Researcher: A tryptophan on a helix marks this site on the target, a plasmid-encoded fimbriae regulation protein from Enterobacterales. The binder is a nanobody of 126 residues.

The target sequence is: MMLNRKDADYYLGKEIMLARIRRGALIPAKVNEEHFWLLIGISSIHSEKIIQALRDYLVFGVSRKDVCERYEVNNGYFSTSLNRLSRISQAAAQMVVYYS

The starting nanobody is: QVQLQESGGGLVQAGGSLRLSCAASGRLPINYVLGWYRQAPGKEREFVATILGDSLTYYADSVKGRFTISRDNAKNTVYLQMNSLKPEDTAVYYCAAARYTPLLLLSPGASDFDYWGQGTQVTVSS

Modelled complex:
Amino acid sequence: MMLNRKDADYYLGKEIMLARIRRGALIPAKVNEEHFWLLIGISSIHSEKIIQALRDYLVFGVSRKDVCERYEVNNGYFSTSLNRLSRISQAAAQMVVYYS
Amino acid sequence: QVQLQESGGGLVQAGGSLRLSCAASGRLPINYVLGWYRQAPGKEREFVATILGDSLTYYADSVKGRFTISRDNAKNTVYLQMNSLKPEDTAVYYCAAARYTPLLLLSPGASDFDYWGQGTQVTVSS
């Protein structure tokens, strides 16, 4: 059975997203909550405000604007913190072969 | 300093239900693990359930499917809904809290918790 154009575009987009996730990318709304807490647990991020903002963004998909406003977090601080968590996730993804 | 106070214990017949509450005297940050432990006479304190945030939960095998831990952050309260109670569930139940580490959630030891309540007695008669 041949996929039509809409179906093919959907599956290609899904494959690209999955490939990024396998490399450790943190996609908003797509991060599993237990995964999020494991990343926080091995980070040096201790501020409750930033942890709540990152959780709402990565796990629940609340927009960047809304989480920074809701938790009174500076946008630059949010960006720096998100980058730290992303780098930790990327490092963890590279370690998978040593545990599998 | 946070103080924890349990309530809701009592005497119940086997097959019955109870809901325990644990009120905190101050706000517990979302990155704290809250949990329930129990101690039967002559036995060591044993893990029952933990919750991180408001939804990430873990249970001892002996209570899975029967007990539910939940948290109301607005009220600074954690709950333990205990269904299908058995005489073996008879114990003093303690509420506990500590700052999250990955090991605390997955493999909690009693010595890992910083704050404890005074306990509430649950007695399940046959």

How do they meet?

Modeller: Numbering each chain sequentially, that tryptophan is Trp37, and all three binding loops reach it: CDR1 through Ile30 and Asn31, CDR2 through Leu52 and Leu56, and CDR3 through Tyr100. Salt bridges join binder Arg27 to target Glu48 and binder Asp54 to target Arg55.

All structures and changes in binding here are computed, not measured. Each round mutates the parent sequence, the best design so far, and only improvements carry forward.

Researcher: What's the likely effect of R27H/L52E?

Modeller: Likely a large loss in binding. The variant cannot be placed reliably on the target, so its contacts are unknown. Histidine may forfeit the salt bridge to target Glu48, and glutamate would put a charge where leucine meets target Trp37, but neither mutation can be blamed alone.

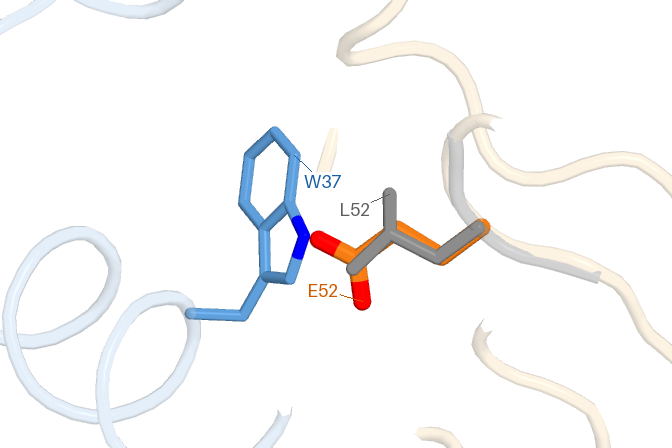
L52E beside target Trp37, with the variant laid onto the earlier pose, the old side chain gray, the new one orange and the target blue. Throughout, dashed lines are the polar contacts of just the one model drawn; some don't hold up in repeat predictions, and the text doesn't count them.

Researcher: Does the P102I variant bind less well than the parent sequence?

Modeller: No, it is predicted to bind far better, and becomes the parent sequence. In CDR3, proline touches only target Gly41, while isoleucine also reaches Leu38 and Ile42. Glycine has no side chain, which probably leaves room for a larger hydrophobic group on this helix. Binder Tyr100 also gains target Ile40, and binder Asn31 hydrogen-bonds to the backbone of target His46.

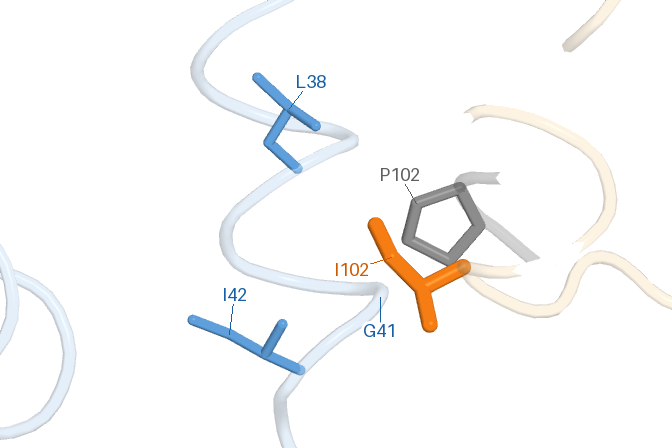
P102I with target Leu38, Gly41 and Ile42.

Researcher: Would you expect I30F to loosen the binder's hold?

Modeller: No, it tightens the modelled hold, and is kept. In this parent sequence, Ile30 rests against target Gln52 and makes a backbone hydrogen bond to target Glu48. Phenylalanine keeps both and spreads across target Trp37, Glu48, Ile51 and Arg55. Its broad ring seems to fill this space better, although binder Ile102 loses target Ile42.

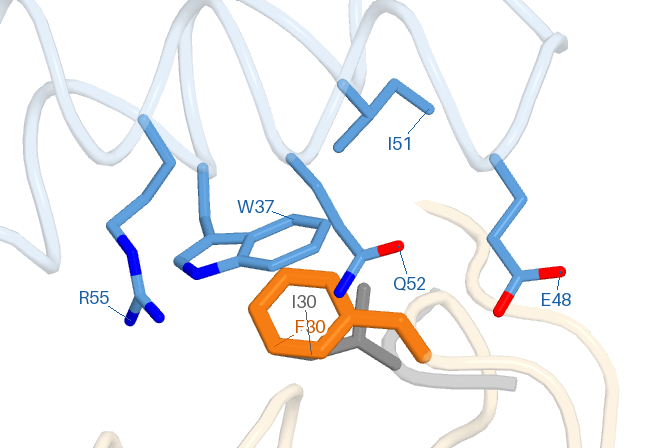
I30F with target Trp37, Glu48, Ile51, Gln52 and Arg55.

Researcher: Is R27G affinity-enhancing, affinity-reducing or affinity-neutral?

Modeller: Affinity-reducing, by prediction. Glycine has no lasting contact with the target, so the CDR1 salt bridge to target Glu48 disappears. Losing that charge pair is the likely cost, perhaps along with a floppier loop.

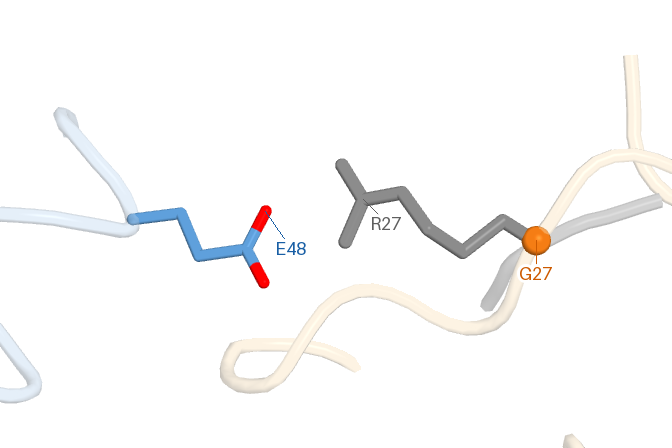
R27G with target Glu48.

Researcher: What is S55Y likely to do?

Modeller: Likely weaken binding sharply. Ser55 in CDR2 only grazes target Glu33 and Arg55. Tyrosine lies against that glutamate, while binder Leu56 loses touch with it. The rigid ring may be awkward here, but the contacts don't explain so large a loss.

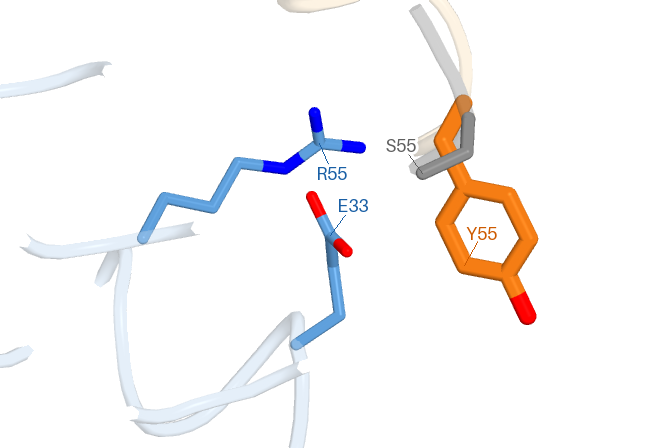
S55Y with target Glu33 and Arg55.

Researcher: Does N31I/D54E bind less well than the parent sequence?

Modeller: Yes, far less well in the prediction. Binder Ile31 still meets target Trp37 but trades target Ile51 for Glu48, and its side chain cannot hydrogen-bond as asparagine's can. Binder Glu54 preserves the salt bridge to target Arg55 with a longer reach. Either change could strain the fit.

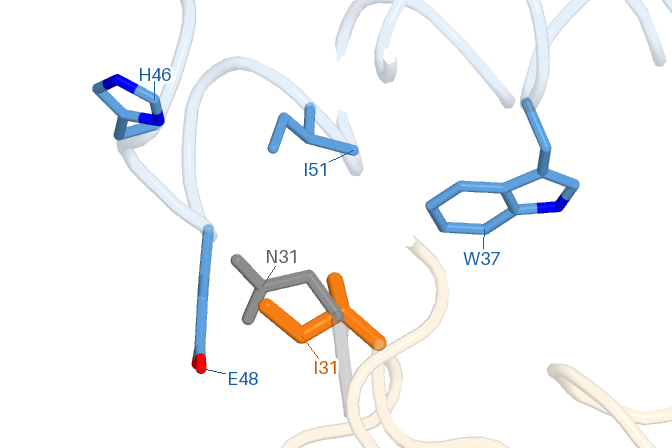
N31I with target Trp37, His46, Glu48 and Ile51.

Researcher: Would you expect L56I to loosen the hold?

Modeller: Yes, it is expected to loosen. Leu56 in CDR2 lies across target Glu33, Glu34 and Trp37. Isoleucine keeps the glutamates but misses the tryptophan, probably because it branches closer to the backbone. Binder Ile102 regains target Ile42, apparently without making up the difference.

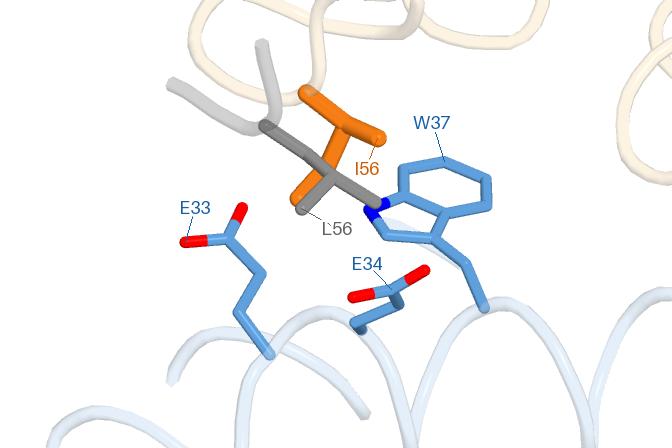
L56I with target Glu33, Glu34 and Trp37.

Researcher: How would you categorise D54W?

Modeller: As predicted to reduce affinity. The CDR2 salt bridge to target Arg55 gives way to glancing contact with that arginine and target Gln52. Binder Asn31 also loses target Ile51, and binder Leu56 loses target Glu33. Bulk seems a poor substitute for a complementary charge.

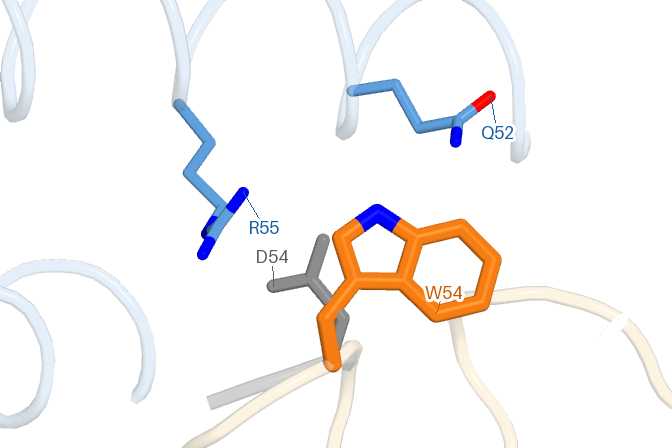
D54W with target Gln52 and Arg55.

Researcher: What's the likely effect of F30Q/L52M?

Modeller: Likely a steep drop in binding. No trustworthy pose emerges, so any explanation is tentative. Both original residues touch target Trp37. Glutamine replaces a broad ring with a polar chain, and methionine is more flexible than leucine, so either could unsettle the packing there.

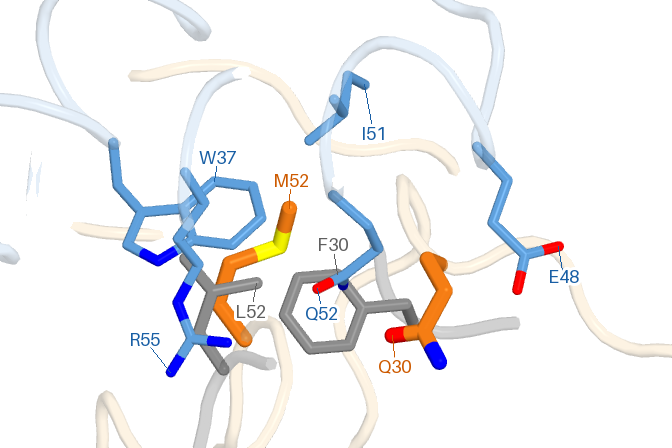
F30Q/L52M with target Trp37, Glu48, Ile51, Gln52 and Arg55.

Researcher: Is D54F/I102A a weaker binder than the parent sequence?

Modeller: Yes, it is computed to be much weaker. Neither new residue stays in contact, so position 54 gives up its bridge to target Arg55, and position 102 its packing against target Leu38 and Gly41. The pose shifts, bringing binder Leu104 to target Gly41 and binder Leu106 to target Glu34, but these contacts apparently cannot compensate. Each mutation's share is unknown.

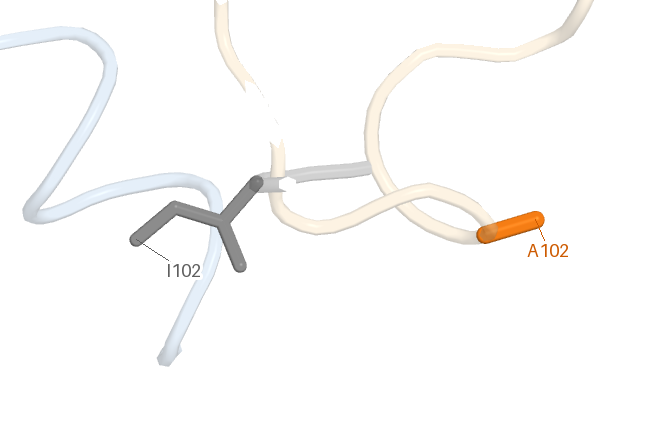
I102A, with the old binder laid onto the new pose.

Researcher: Would P29H loosen the binder's grip?

Modeller: Yes, the predicted grip loosens. Pro29 in CDR1 rests against target Glu48, and histidine keeps that contact while adding a hydrogen bond to it. The contacts therefore don't explain the loss. Proline's rigidity may help shape the loop.

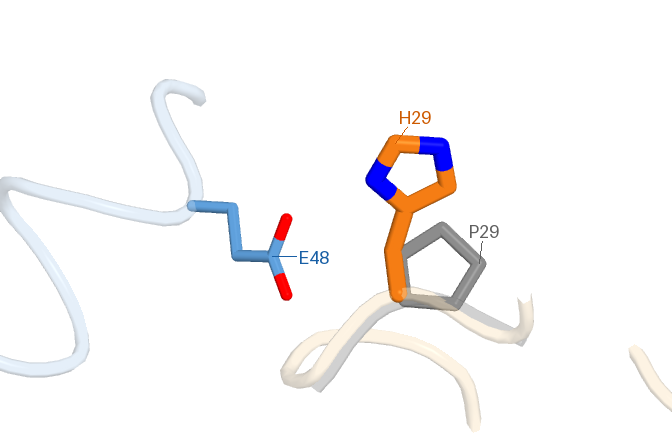
P29H with target Glu48.

Researcher: Does S55N/Y100L enhance, reduce or preserve affinity?

Modeller: It greatly reduces predicted affinity. Binder Asn55, like serine, only skims the target. In CDR3, Tyr100 covers target Trp37, Ile40 and Gly41 and hydrogen-bonds to the tryptophan's backbone, whereas leucine retains only the packing against that tryptophan. This suggests Y100L is the costlier mutation, though the round doesn't isolate it.

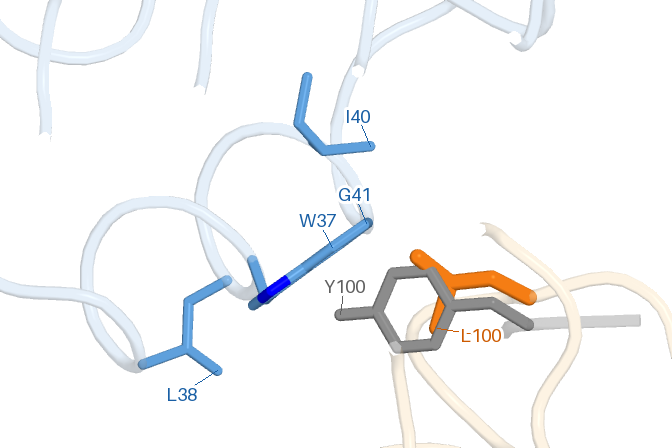
Y100L with target Trp37, Leu38, Ile40 and Gly41.

Researcher: What is L52I/S55R likely to do?

Modeller: Likely improve binding, so both CDR2 mutations enter the parent sequence. Binder Ile52 meets target Trp37 as leucine does. The binder's new Arg55 extends along target Glu33 and Phe60, although it approaches the target's own positively charged Arg55, and binder Leu56 loses target Glu33. A long, flexible, positive chain may suit that acidic and aromatic patch, but the credit belongs to the pair.

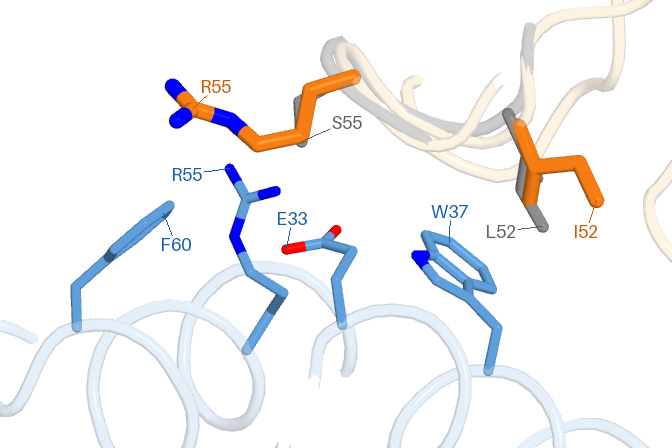
L52I/S55R with target Glu33, Trp37, Arg55 and Phe60.

Researcher: Does F30W/R55Y bind less well than this parent sequence?

Modeller: Yes, much less well as modelled. Binder Trp30 keeps all of phenylalanine's partners, and binder Tyr55 still touches target Glu33 and Phe60, so their contacts explain little. Binder Asn31 does lose its hydrogen bond to target His46. The larger ring may displace CDR1, but tyrosine at 55 also fares badly on its own, so F30W need not be responsible.

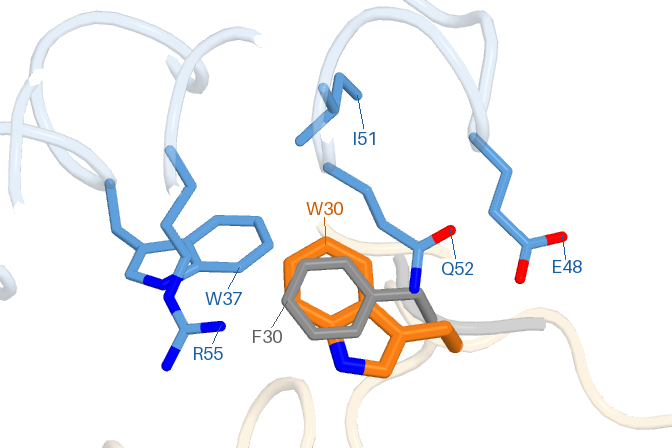
F30W with target Trp37, Glu48, Ile51, Gln52 and Arg55.

Researcher: Would you expect F30I to loosen the hold?

Modeller: Yes, the computed hold loosens. Returning to isoleucine preserves the backbone hydrogen bond to target Glu48 and the contact with target Gln52, but surrenders the wider packing, including target Trp37, Ile51 and Arg55. This supports the ring's value even with CDR2 altered.

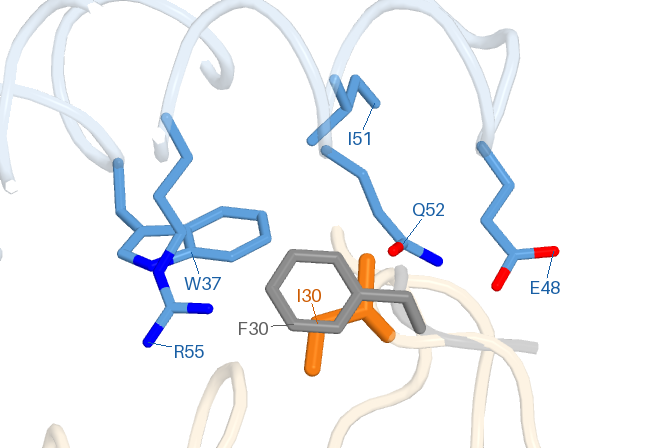
F30I with target Trp37, Glu48, Ile51, Gln52 and Arg55.

Researcher: How would you categorise L56I in the current parent sequence?

Modeller: Again affinity-reducing in the prediction. Isoleucine keeps target Glu34 and picks up Glu33, but once more loses Trp37. Binder Phe30 also loses target Ile51. Binder Arg55 gains a salt bridge to target Glu33 and escapes the nearby like charge, yet reaching the tryptophan appears to matter more.

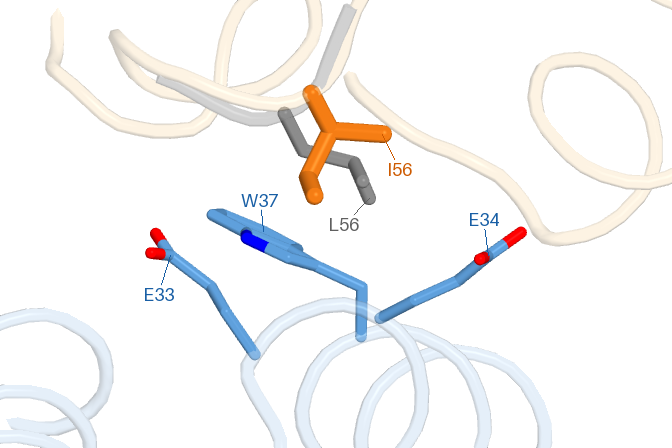
L56I with target Glu33, Glu34 and Trp37.

Researcher: What's the likely effect of Y100S?

Modeller: Likely a major loss in binding. Serine merely brushes target Gly41, giving up tyrosine's packing and hydrogen bond. Binder Thr101 bonds to the backbone of target Trp37 instead, while CDR1 loses contacts with target His46, Glu48 and Ile51. The ring probably supports the wider interface in a way that a replacement hydrogen bond cannot.

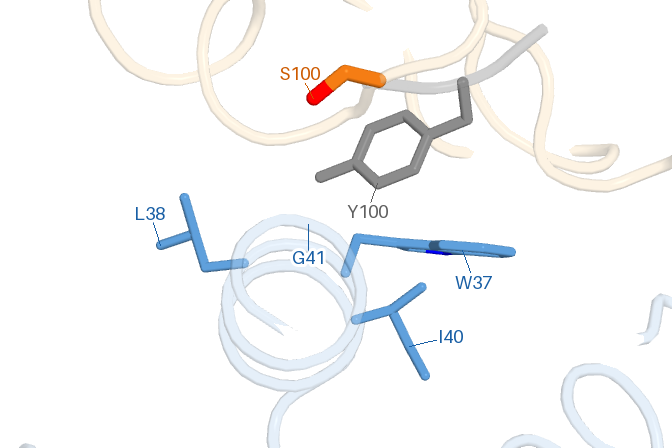
Y100S with target Trp37, Leu38, Ile40 and Gly41.

Researcher: Does R55P/L105I bind less well than the parent sequence?

Modeller: Yes, predicted binding is far weaker. Proline leaves target Glu33 and Phe60, and neighbouring binder Asp54 loses its bridge to target Arg55, perhaps because proline constrains the CDR2 backbone. In CDR3, Leu105 nestles against target Trp37 and Leu38, which isoleucine scarcely reaches. Both mutations could contribute.

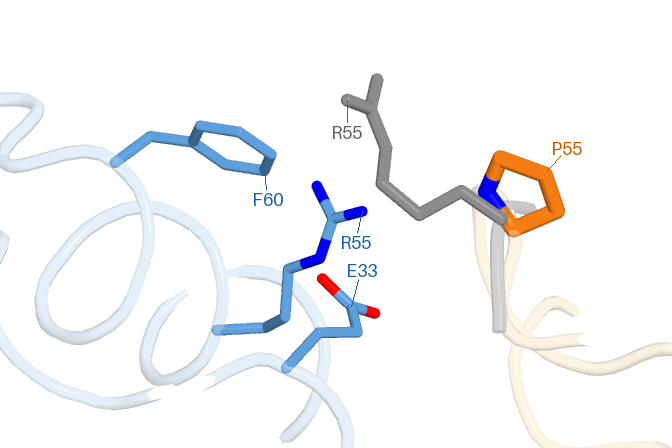
R55P with target Glu33, Arg55 and Phe60.

Researcher: Which design is best overall?

Modeller: The one carrying I30F/L52I/S55R/P102I. It is predicted to bind far better than the starting nanobody, and its interface is modelled with confidence.

Its sequence is: QVQLQESGGGLVQAGGSLRLSCAASGRLPFNYVLGWYRQAPGKEREFVATIIGDRLTYYADSVKGRFTISRDNAKNTVYLQMNSLKPEDTAVYYCAAARYTILLLLSPGASDFDYWGQGTQVTVSS

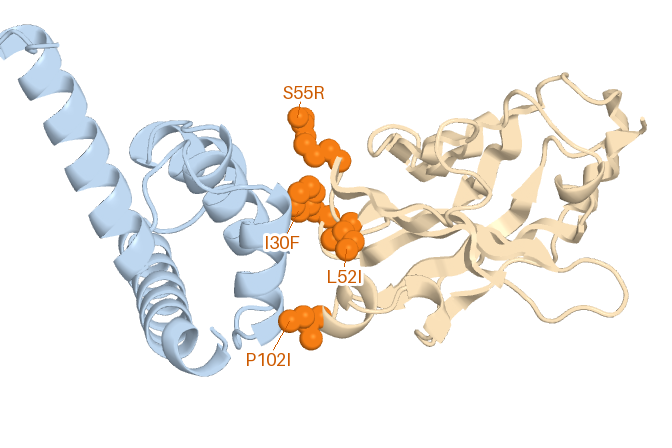
The whole final complex, with the target pale blue, the binder pale orange and the side chains that differ from the start as orange spheres.

Researcher: What does this target want from a binder?

Modeller: The predictions favor surrounding target Trp37 and the nearby helical surface with well-fitted hydrophobic side chains. On the binder, that means phenylalanine at 30, leucine at 56, tyrosine at 100 for its ring and hydrogen bond, and isoleucine at 102 over target Leu38 and Gly41. Binder Ile52 and Leu105 add to that packing, though their evidence comes only from paired mutations.

Around this core, they favor binder Arg27 opposite target Glu48, binder Asp54 opposite target Arg55, and proline at binder position 29. Arginine at binder position 55 is favored in combination with Ile52.

They argue against removing those two salt bridges, shrinking the binder's aromatic side chains at 30 or 100, placing tyrosine at 55, or swapping leucine for isoleucine at 56. In these models, a new hydrogen bond or salt bridge does not make up for lost packing against target Trp37.